Engineer: The target is a DUF7344 domain-containing protein from Natrialbaceae, possibly just one domain of it: MSNNGAAGANGDSLSLDAILDALSHHHRRTLFRWLRNQPDQRANAEAVLNHLINQEQERMGKAPNPNHIEVTLHHVHAPKLSGLGLVTYDDAAEEYQYHTNDRLEKWLDLIDAEHELEW

The starting binder is a nanobody, numbered sequentially rather than by an antibody scheme: EVQLQASGGGLVQAGGSLRLSCAASRSTGTIWYWGWYRQAPGKQRELVASIGLLGYTDYPDSVKGRFAISRDNAENTVYLQMNSLKPEDTAVYYCNTYFSNGKDFWGQGTQVTVSS

Computed backbone of the complex, before any changes:
């Protein structure tokens, strides 16, 4: 029996597997890091896309394929995070909204600390 | 309900140019993609240009370098500049949108006829 991604939105109801699944892709971690620091944890779709593209360029040291990033955000990442209640798109405001989750952020911080220790 | 109004078709001689436009009625949500498709009699509809939210474009080889898509987000409008037209470009051209709610909308089409 699977509870993967079926738990209620926001807060302590998400399973550890759902949290780790949400954090299992670099673009999703980048999105969480950035959105949590935005005013009201919101950002418009263009700002999100530009941020993802810029961060991927910095990571790779060369220009990424922006069409691939946009397609993957719209068809893979955003639907996954919306299904978990972690990041949703507000059509009227044309903005993504991060719904803060303390457990997810503790795991994100742990992942980031491990990367800083790598040689 | 979102309605798409396409215009700009017509008859043109080979080597000529046409500019198509397509406007969407006002609606809630964000248009992720615009596309232009074409369909000649007896053939399947095929994509000829697409453009994403940030303006990055994609074209099949058959029209690359001759067609240019652009979008005006403030006016909810997409354009297709078609240069160096050939008789094989003769078709009905359809605009299409993909919205943030995952739904597609289609225009009724505009006829483009290229004479030799």
């Amino acid at each position: 029996m699977s509870n993967n991604g079926a738990a209620g939105a926001n807060g302590d109801s998400l399973s550890l597997d759902a949290i780790l699944d949400a954090l299992s892709h670099h673009h999703r971690r980048t999105l969480f890091r950035w959105l949590r620091n935005q005013p009201d944890q919101r950002a418009n779709a263009e700002a999100v896309l530009n941020h993802l593209i810029n961060q991927e360029q910095e990571r790779m040291g060369k220009a990424p394929n922006p069409n691939h990033i946009e397609v993957t955000l719209h068809h893979v990442h955003a639907p996954k995070l919306s299904g978990l209640g972690l990041v949703t798109y507000d059509d009227a405001a044309e903005e993504y909204q991060y719904h803060t989750n303390d457990r997810l952020e503790k795991w994100l911080d742990l992942i980031d600390a491990e990367h800083e220790l790598e040689w | 309900e979102v309605q798409l109004q396409a215009s700009g078709g017509g008859l043109v001689q080979a080597g000529g140019s046409l500019r198509l436009s397509c406007a969407a009625s006002r609606s809630t949500g964000t248009i992720w993609y615009w596309g232009w498709y074409r369909q000649a009699p007896g053939k399947q509809r095929e994509l000829v240009a697409s453009i994403g939210l940030l303006g990055y474009t994609d074209y099949p080889d058959s029209v690359k370098g001759r067609f240019a898509i652009s979008r005006d987000n403030a006016e909810n409008t997409v354009y297709l500049q078609m240069n160096s037209l050939k008789p094989e470009d003769t078709a009905v051209y359809y605009c299409n949108t993909y919205f943030s709610n995952g739904k597609d909308f289609w225009g009724q089409g505009t006829q483009v006829t290229v004479s030799s």

Where do they meet?

Analyst: Mostly along target helices that carry Ala45, Glu46, Leu49, Pro66, Asn67, Glu70, Val71, His74 and His75, together with Tyr89 on a strand and Asp91 in a loop.

In the binder's CDR1, Thr30 meets target Tyr89, while Trp32 and Tyr33 lie against target His74. In CDR2, Leu53 and Leu54 cover target Glu46 and Leu49, and Tyr56 rests on target Pro66. In CDR3, Tyr98 touches target His75 and Ser100 hydrogen-bonds to target Asp91. All structures and outcomes here are computed, and none is confirmed by experiment.

Engineer: With that design as the parent, what does D104E in CDR3 do?

Analyst: Computed binding goes down. Neither aspartate nor the longer glutamate holds a steady target contact. Elsewhere, binder Thr30 gains a hydrogen bond to target Asp91, but binder Leu53 loses its packing against target Ala45, Glu46 and Leu49, which may be the cost.

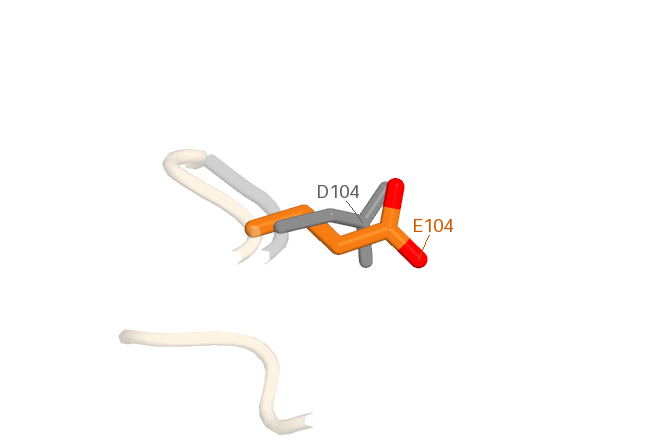
D104E, with the old binder overlaid on the new pose: old side chains are gray, new ones orange, and target residues, here too distant to draw, blue. These views use one predicted model apiece and draw its polar contacts as dashes; the description keeps to bonds found in a majority of the models.

Engineer: And N101G+D104E, both in CDR3?

Analyst: The pair scores below the parent. Neither position steadily touches the target, before or after. CDR2 rearranges around target Asn67 and binder Thr30 lets go of target Tyr89, so the effect appears indirect.

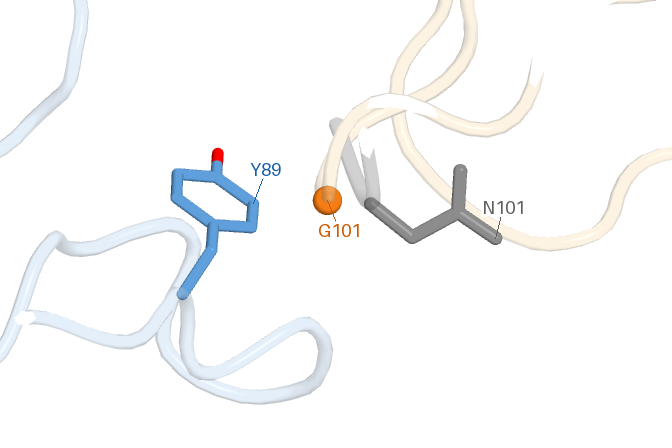
N101G near target Tyr89, with the old binder overlaid on the new pose.

Engineer: What about N101G alone?

Analyst: It is predicted to bind far more weakly. Position 101 stays clear of the target, and the contacts offer no explanation.

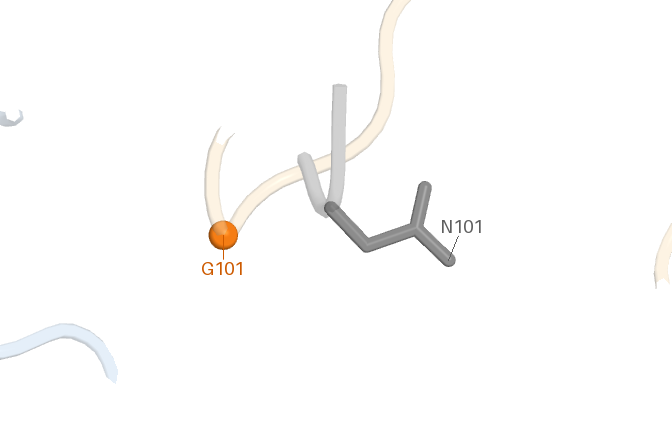
N101G, with no target residue near enough to draw.

Engineer: How does T30S+D104E fare?

Analyst: Computed binding drops sharply, and no reliable pose emerges. Binder Thr30 packs against and hydrogen-bonds to target Tyr89 in the parent; serine keeps the hydroxyl but lacks the methyl. Since D104E alone costs less, T30S seems to add harm.

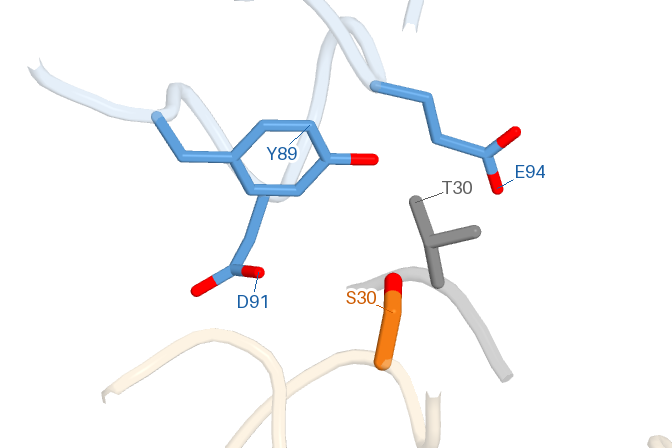
T30S with target Tyr89, Asp91 and Glu94.

Engineer: What happens with W32D+G52Y, spanning CDR1 and CDR2?

Analyst: The calculation strongly disfavors it and cannot place the binder with confidence. The parent's Trp32 spreads across target Ala45, His74 and Tyr89, a surface that a small, charged aspartate is unlikely to cover. Tyrosine meanwhile adds bulk where binder Gly52 grazes target Glu70. Either substitution could be responsible.

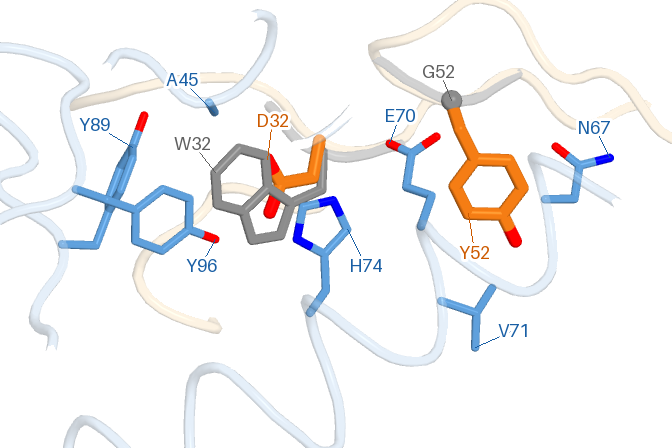
W32D+G52Y overlaid on the parent's pose, with target residues including Ala45, Glu70, His74 and Tyr89.

Engineer: And T57Y in CDR2?

Analyst: It scores far below the parent, with an uncertain pose. Binder Thr57 has a backbone hydrogen bond with target Asn67, which doesn't itself explain a side-chain preference. Replacing a small, branched residue with a large ring may disturb the loop.

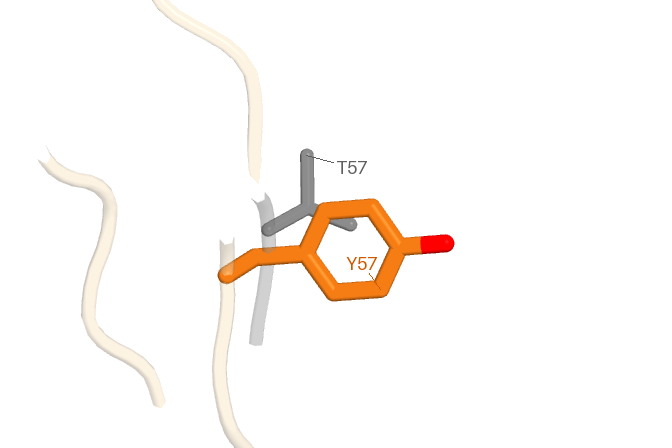
T57Y, with no target residue in drawing range.

Engineer: What does G52S do?

Analyst: It is predicted to be very harmful, leaving no dependable pose. Binder Gly52 only brushes target Glu70, yet even a small side chain is costly. The loop may need the space or backbone freedom that glycine provides.

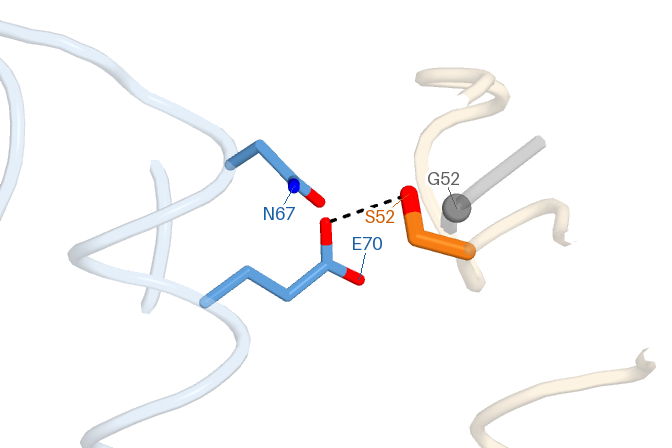
G52S beside target Asn67 and Glu70.

Engineer: How about G29Q+Y33F in CDR1?

Analyst: Computed binding is about unchanged, so the parent stays. Binder position 29 skims target Asp91 either way. Tyr33 lies on target His74, whereas Phe33 also reaches target Glu70, Val71 and His75. Elsewhere, binder Thr30 shifts its hydrogen bonding from target Tyr89 to Asp91, and binder Leu53 loses some packing. The hydroxyl at position 33 looks dispensable, at least in this pair.

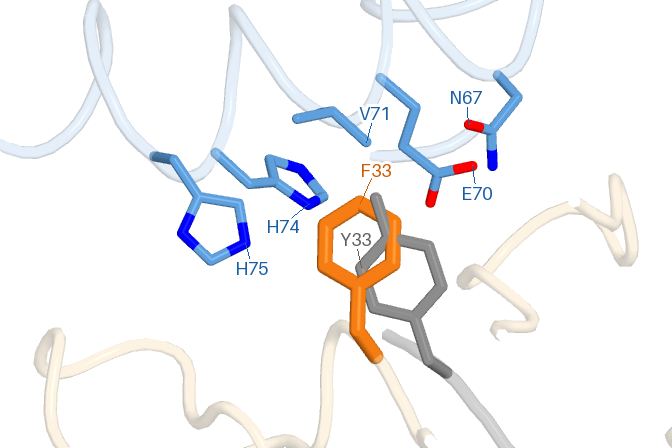
Y33F with target Asn67, Glu70, Val71, His74 and His75.

Engineer: And Y33R+Y98I?

Analyst: That variant is predicted to bind much more weakly, and its placement is unresolved. The parent's two tyrosines lie against target His74 and His75. Flat rings plausibly suit those histidines better than a flexible cation or a branched aliphatic group, though the two effects can't be separated.

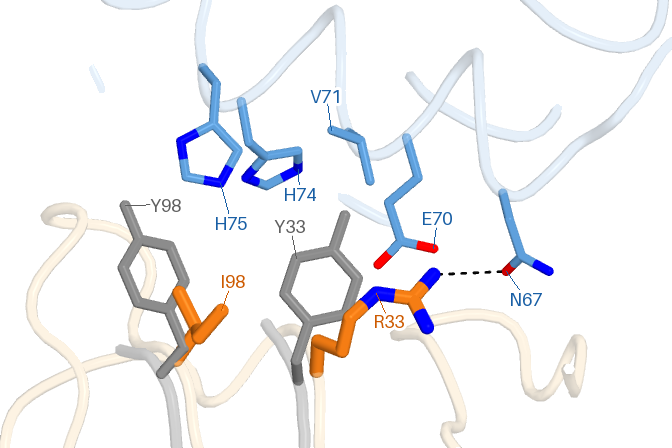
Y33R+Y98I with target Asn67, Glu70, Val71, His74 and His75.

Engineer: What comes of G52R+L53N in CDR2?

Analyst: Computed binding falls steeply, with no trustworthy pose. Binder Leu53 normally covers target Ala45, Glu46 and Leu49, and polar asparagine seems a poor match for that largely nonpolar patch. However, G52S suggests that losing the glycine could be enough.

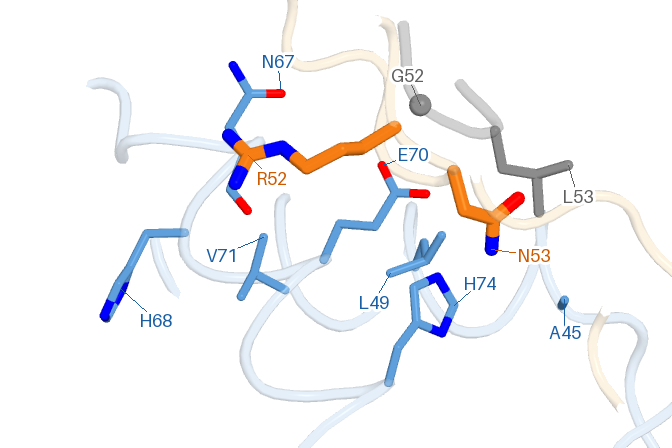
G52R+L53N overlaid on the parent's pose, with target residues including Ala45, Leu49, Asn67 and Glu70.

Engineer: And G29V+L53H?

Analyst: It is heavily disfavored by the calculation, and the pose is uncertain. Histidine puts a polar ring in place of the same leucine, while valine may restrict CDR1 where Gly29 grazes target Asp91. Glutamine is tolerated at position 29 alongside Y33F, which points toward L53H without isolating it.

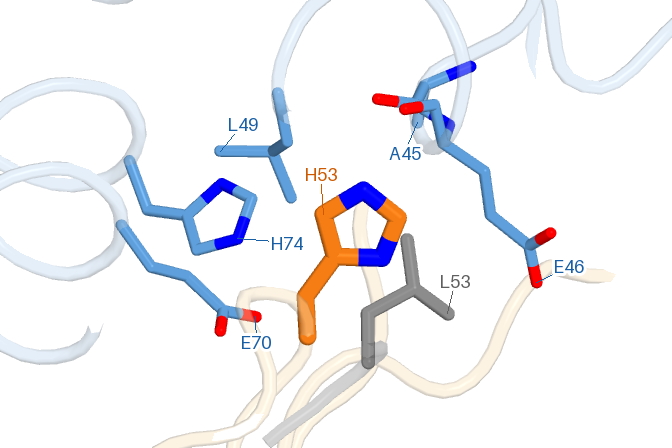
L53H overlaid on the parent's pose, with target Ala45, Glu46, Leu49, Glu70 and His74.

Engineer: What about T28K+N101G, in CDR1 and CDR3?

Analyst: Computed binding goes up greatly, and this becomes the parent. Binder position 28 has no steady contact as threonine or lysine, and Gly101 now just brushes target Tyr89 and Asp91. The gains are in CDR2, where Ser50 and Tyr56 form new hydrogen bonds with target Asn67. Meanwhile binder Thr30 releases target Tyr89, and binder Leu53 leaves target Leu49.

Because N101G alone is very harmful in the predictions, Lys28 makes the difference in this background. It may act through loop shape or long-range attraction to an acidic target. Whether it would help without Gly101 is unknown.

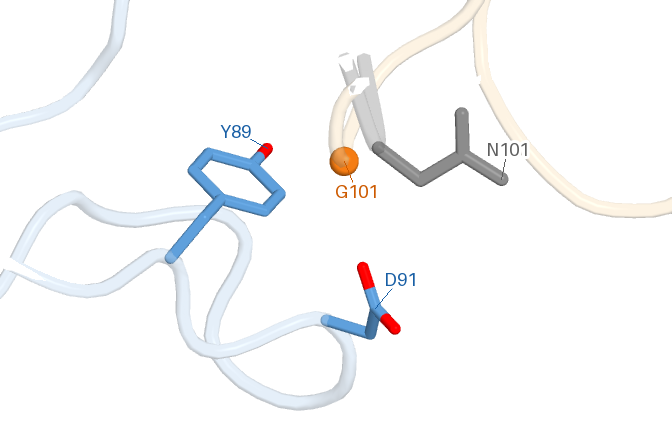
N101G with target Tyr89 and Asp91, the old binder overlaid on the new pose.

Engineer: With those two carried forward, what does F99A in CDR3 do?

Analyst: It scores below the new parent. Neither side chain steadily contacts the target. Despite new hydrogen bonds elsewhere, binder Ser50 and Asp58 lose contacts with target Asn67, so the phenylalanine may help support the binding surface from within the nanobody.

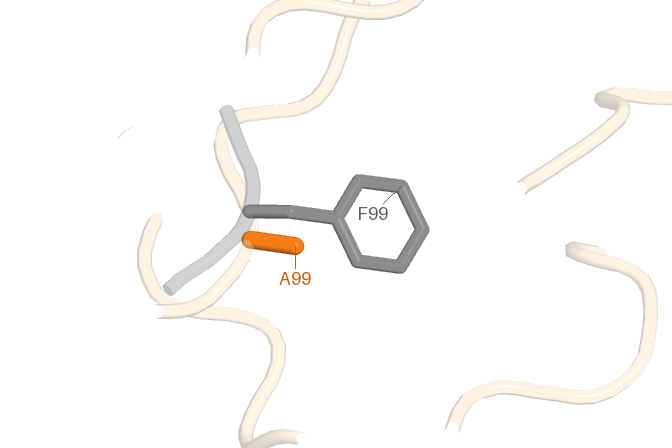
F99A, with no target residue close enough to show.

Engineer: And Y56S+T57A in CDR2?

Analyst: Predicted binding is far weaker, with no settled pose. Binder Tyr56 rests on target Pro66 and has a backbone hydrogen bond with target Asn67, which binder Thr57 now only grazes. Aromatic rings pack well against proline, so losing the ring is a plausible cause, although T57A may contribute.

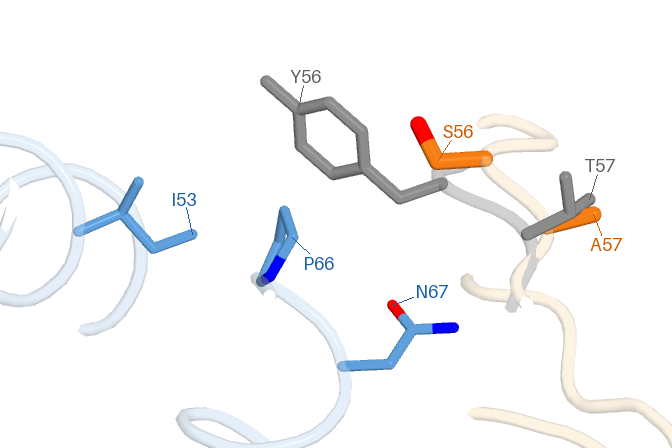
Y56S+T57A overlaid on the parent's pose, with target Ile53, Pro66 and Asn67.

Engineer: How does Y33L+L54P turn out?

Analyst: It scores far lower, and the binder can't be placed reliably. In this parent, Tyr33 touches target Val71, and Leu54 covers target Glu46, Leu49 and Asn50. One substitution removes a ring; the other shortens a hydrophobic side chain and constrains the backbone. Both could matter.

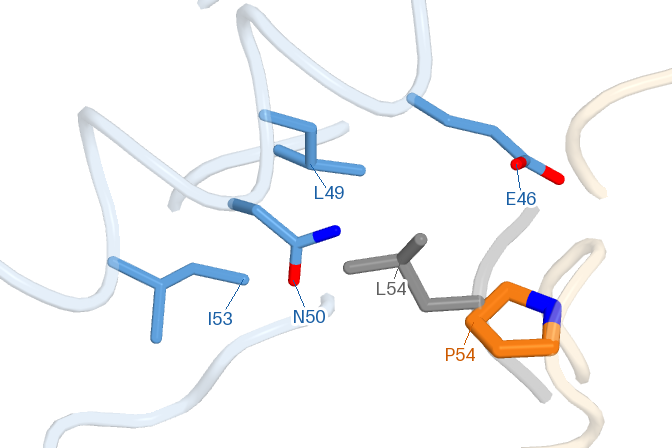
L54P overlaid on the parent's pose, with target Glu46, Leu49, Asn50 and Ile53.

Engineer: What about G52P?

Analyst: Computed binding goes down. Proline packs against target Asn67 and Glu70, which glycine hardly reaches, and binder Tyr33 and Leu54 gain contacts too. But binder Trp32 and Leu53 both come off target Ala45, and binder Ser50 loses its backbone hydrogen bond with target Asn67. Filling this space seems to displace more useful contacts.

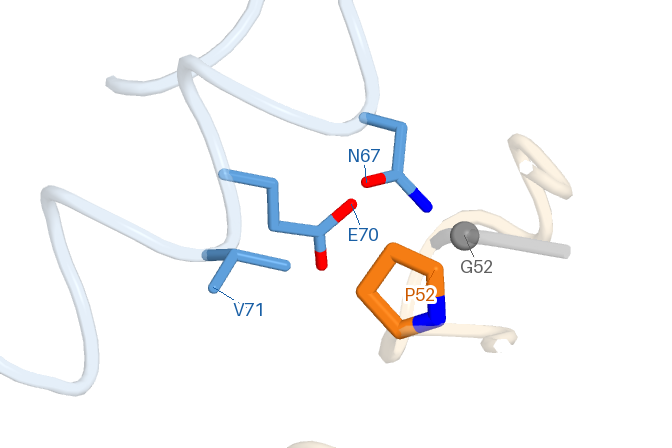
G52P with target Asn67, Glu70 and Val71.

Engineer: And D104E on the current parent?

Analyst: It is predicted to bind more tightly and becomes the parent. Either acid only skims target His75. Binder Leu53 regains target Leu49, and binder Tyr98 forms a hydrogen bond to target His75, giving up its packing there and its bond to the target His74 backbone. Binder Ser100 also comes off target Tyr89.

On the starting design, this substitution strips Leu53 of its packing and lowers computed binding, so its effect evidently depends on the surrounding sequence.

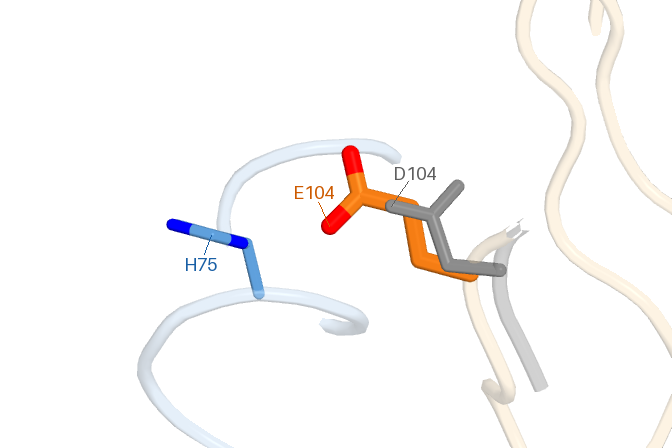
D104E beside target His75.

Engineer: Keeping Glu104, what does Y98H do?

Analyst: The calculation strongly disfavors it and yields no convincing pose. Binder Tyr98 lies against target His74 while hydrogen-bonding to target His75. Histidine is aromatic too, but may be too short to do both.

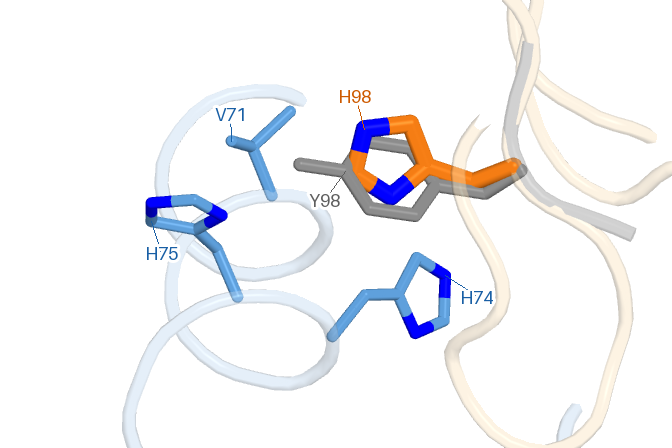
Y98H overlaid on the parent's pose, with target Val71, His74 and His75.

Engineer: And E104N?

Analyst: Computed binding falls a long way, and the pose becomes uncertain. Binder Glu104's glancing contact with target His75 hardly explains that. Asparagine is both shorter and neutral, so charge may matter as well as reach.

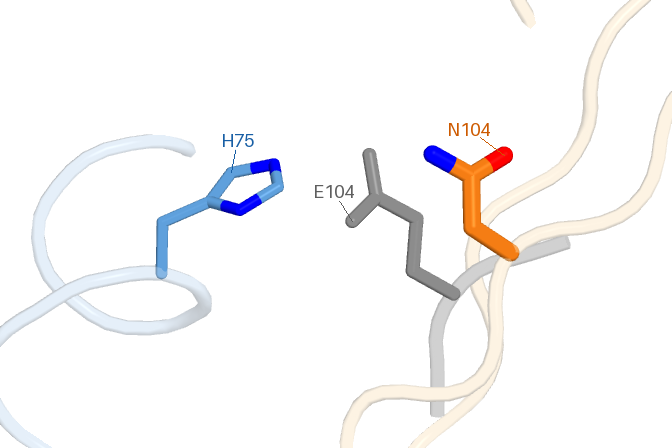
E104N beside target His75.

Engineer: Which design is best overall?

Analyst: The one carrying T28K+N101G+D104E, which scores far above the start and has a confidently predicted interface: EVQLQASGGGLVQAGGSLRLSCAASRSKGTIWYWGWYRQAPGKQRELVASIGLLGYTDYPDSVKGRFAISRDNAENTVYLQMNSLKPEDTAVYYCNTYFSGGKEFWGQGTQVTVSS

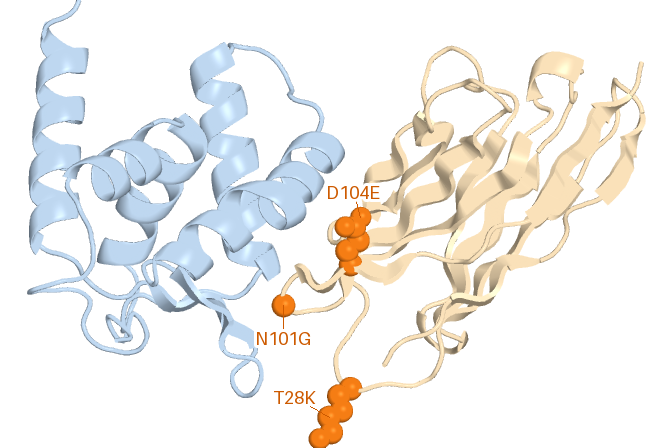
The final complex, with the target pale blue, the binder pale orange and side chains that differ from the start as orange spheres.

Engineer: So what does this target want from a binder?

Analyst: The predictions favor aromatic side chains around the target's histidine-bearing helix. Binder Trp32 spans target Ala45, His74 and Tyr89; binder Tyr33, or possibly phenylalanine, lies on target Glu70 and Val71; and binder Tyr98 offers a ring and a hydrogen bond to target His74 and His75.

In CDR2, they favor hydrophobic Leu53 and Leu54 over the patch around target Leu49, and Tyr56 on target Pro66. Small polar residues complete that side, with binder Ser50 hydrogen-bonding to target Asn67 and binder Asp58 to target Asn65.

Away from the main contacts, they favor binder Lys28 with Gly101, glutamate at 104 once that pair is present, and keeping Phe99. They argue against replacing Gly52, putting a large ring at 57, or shortening Tyr98. Changes to the leucines and removal of the other contacting rings are also disfavored, though that evidence comes from paired substitutions.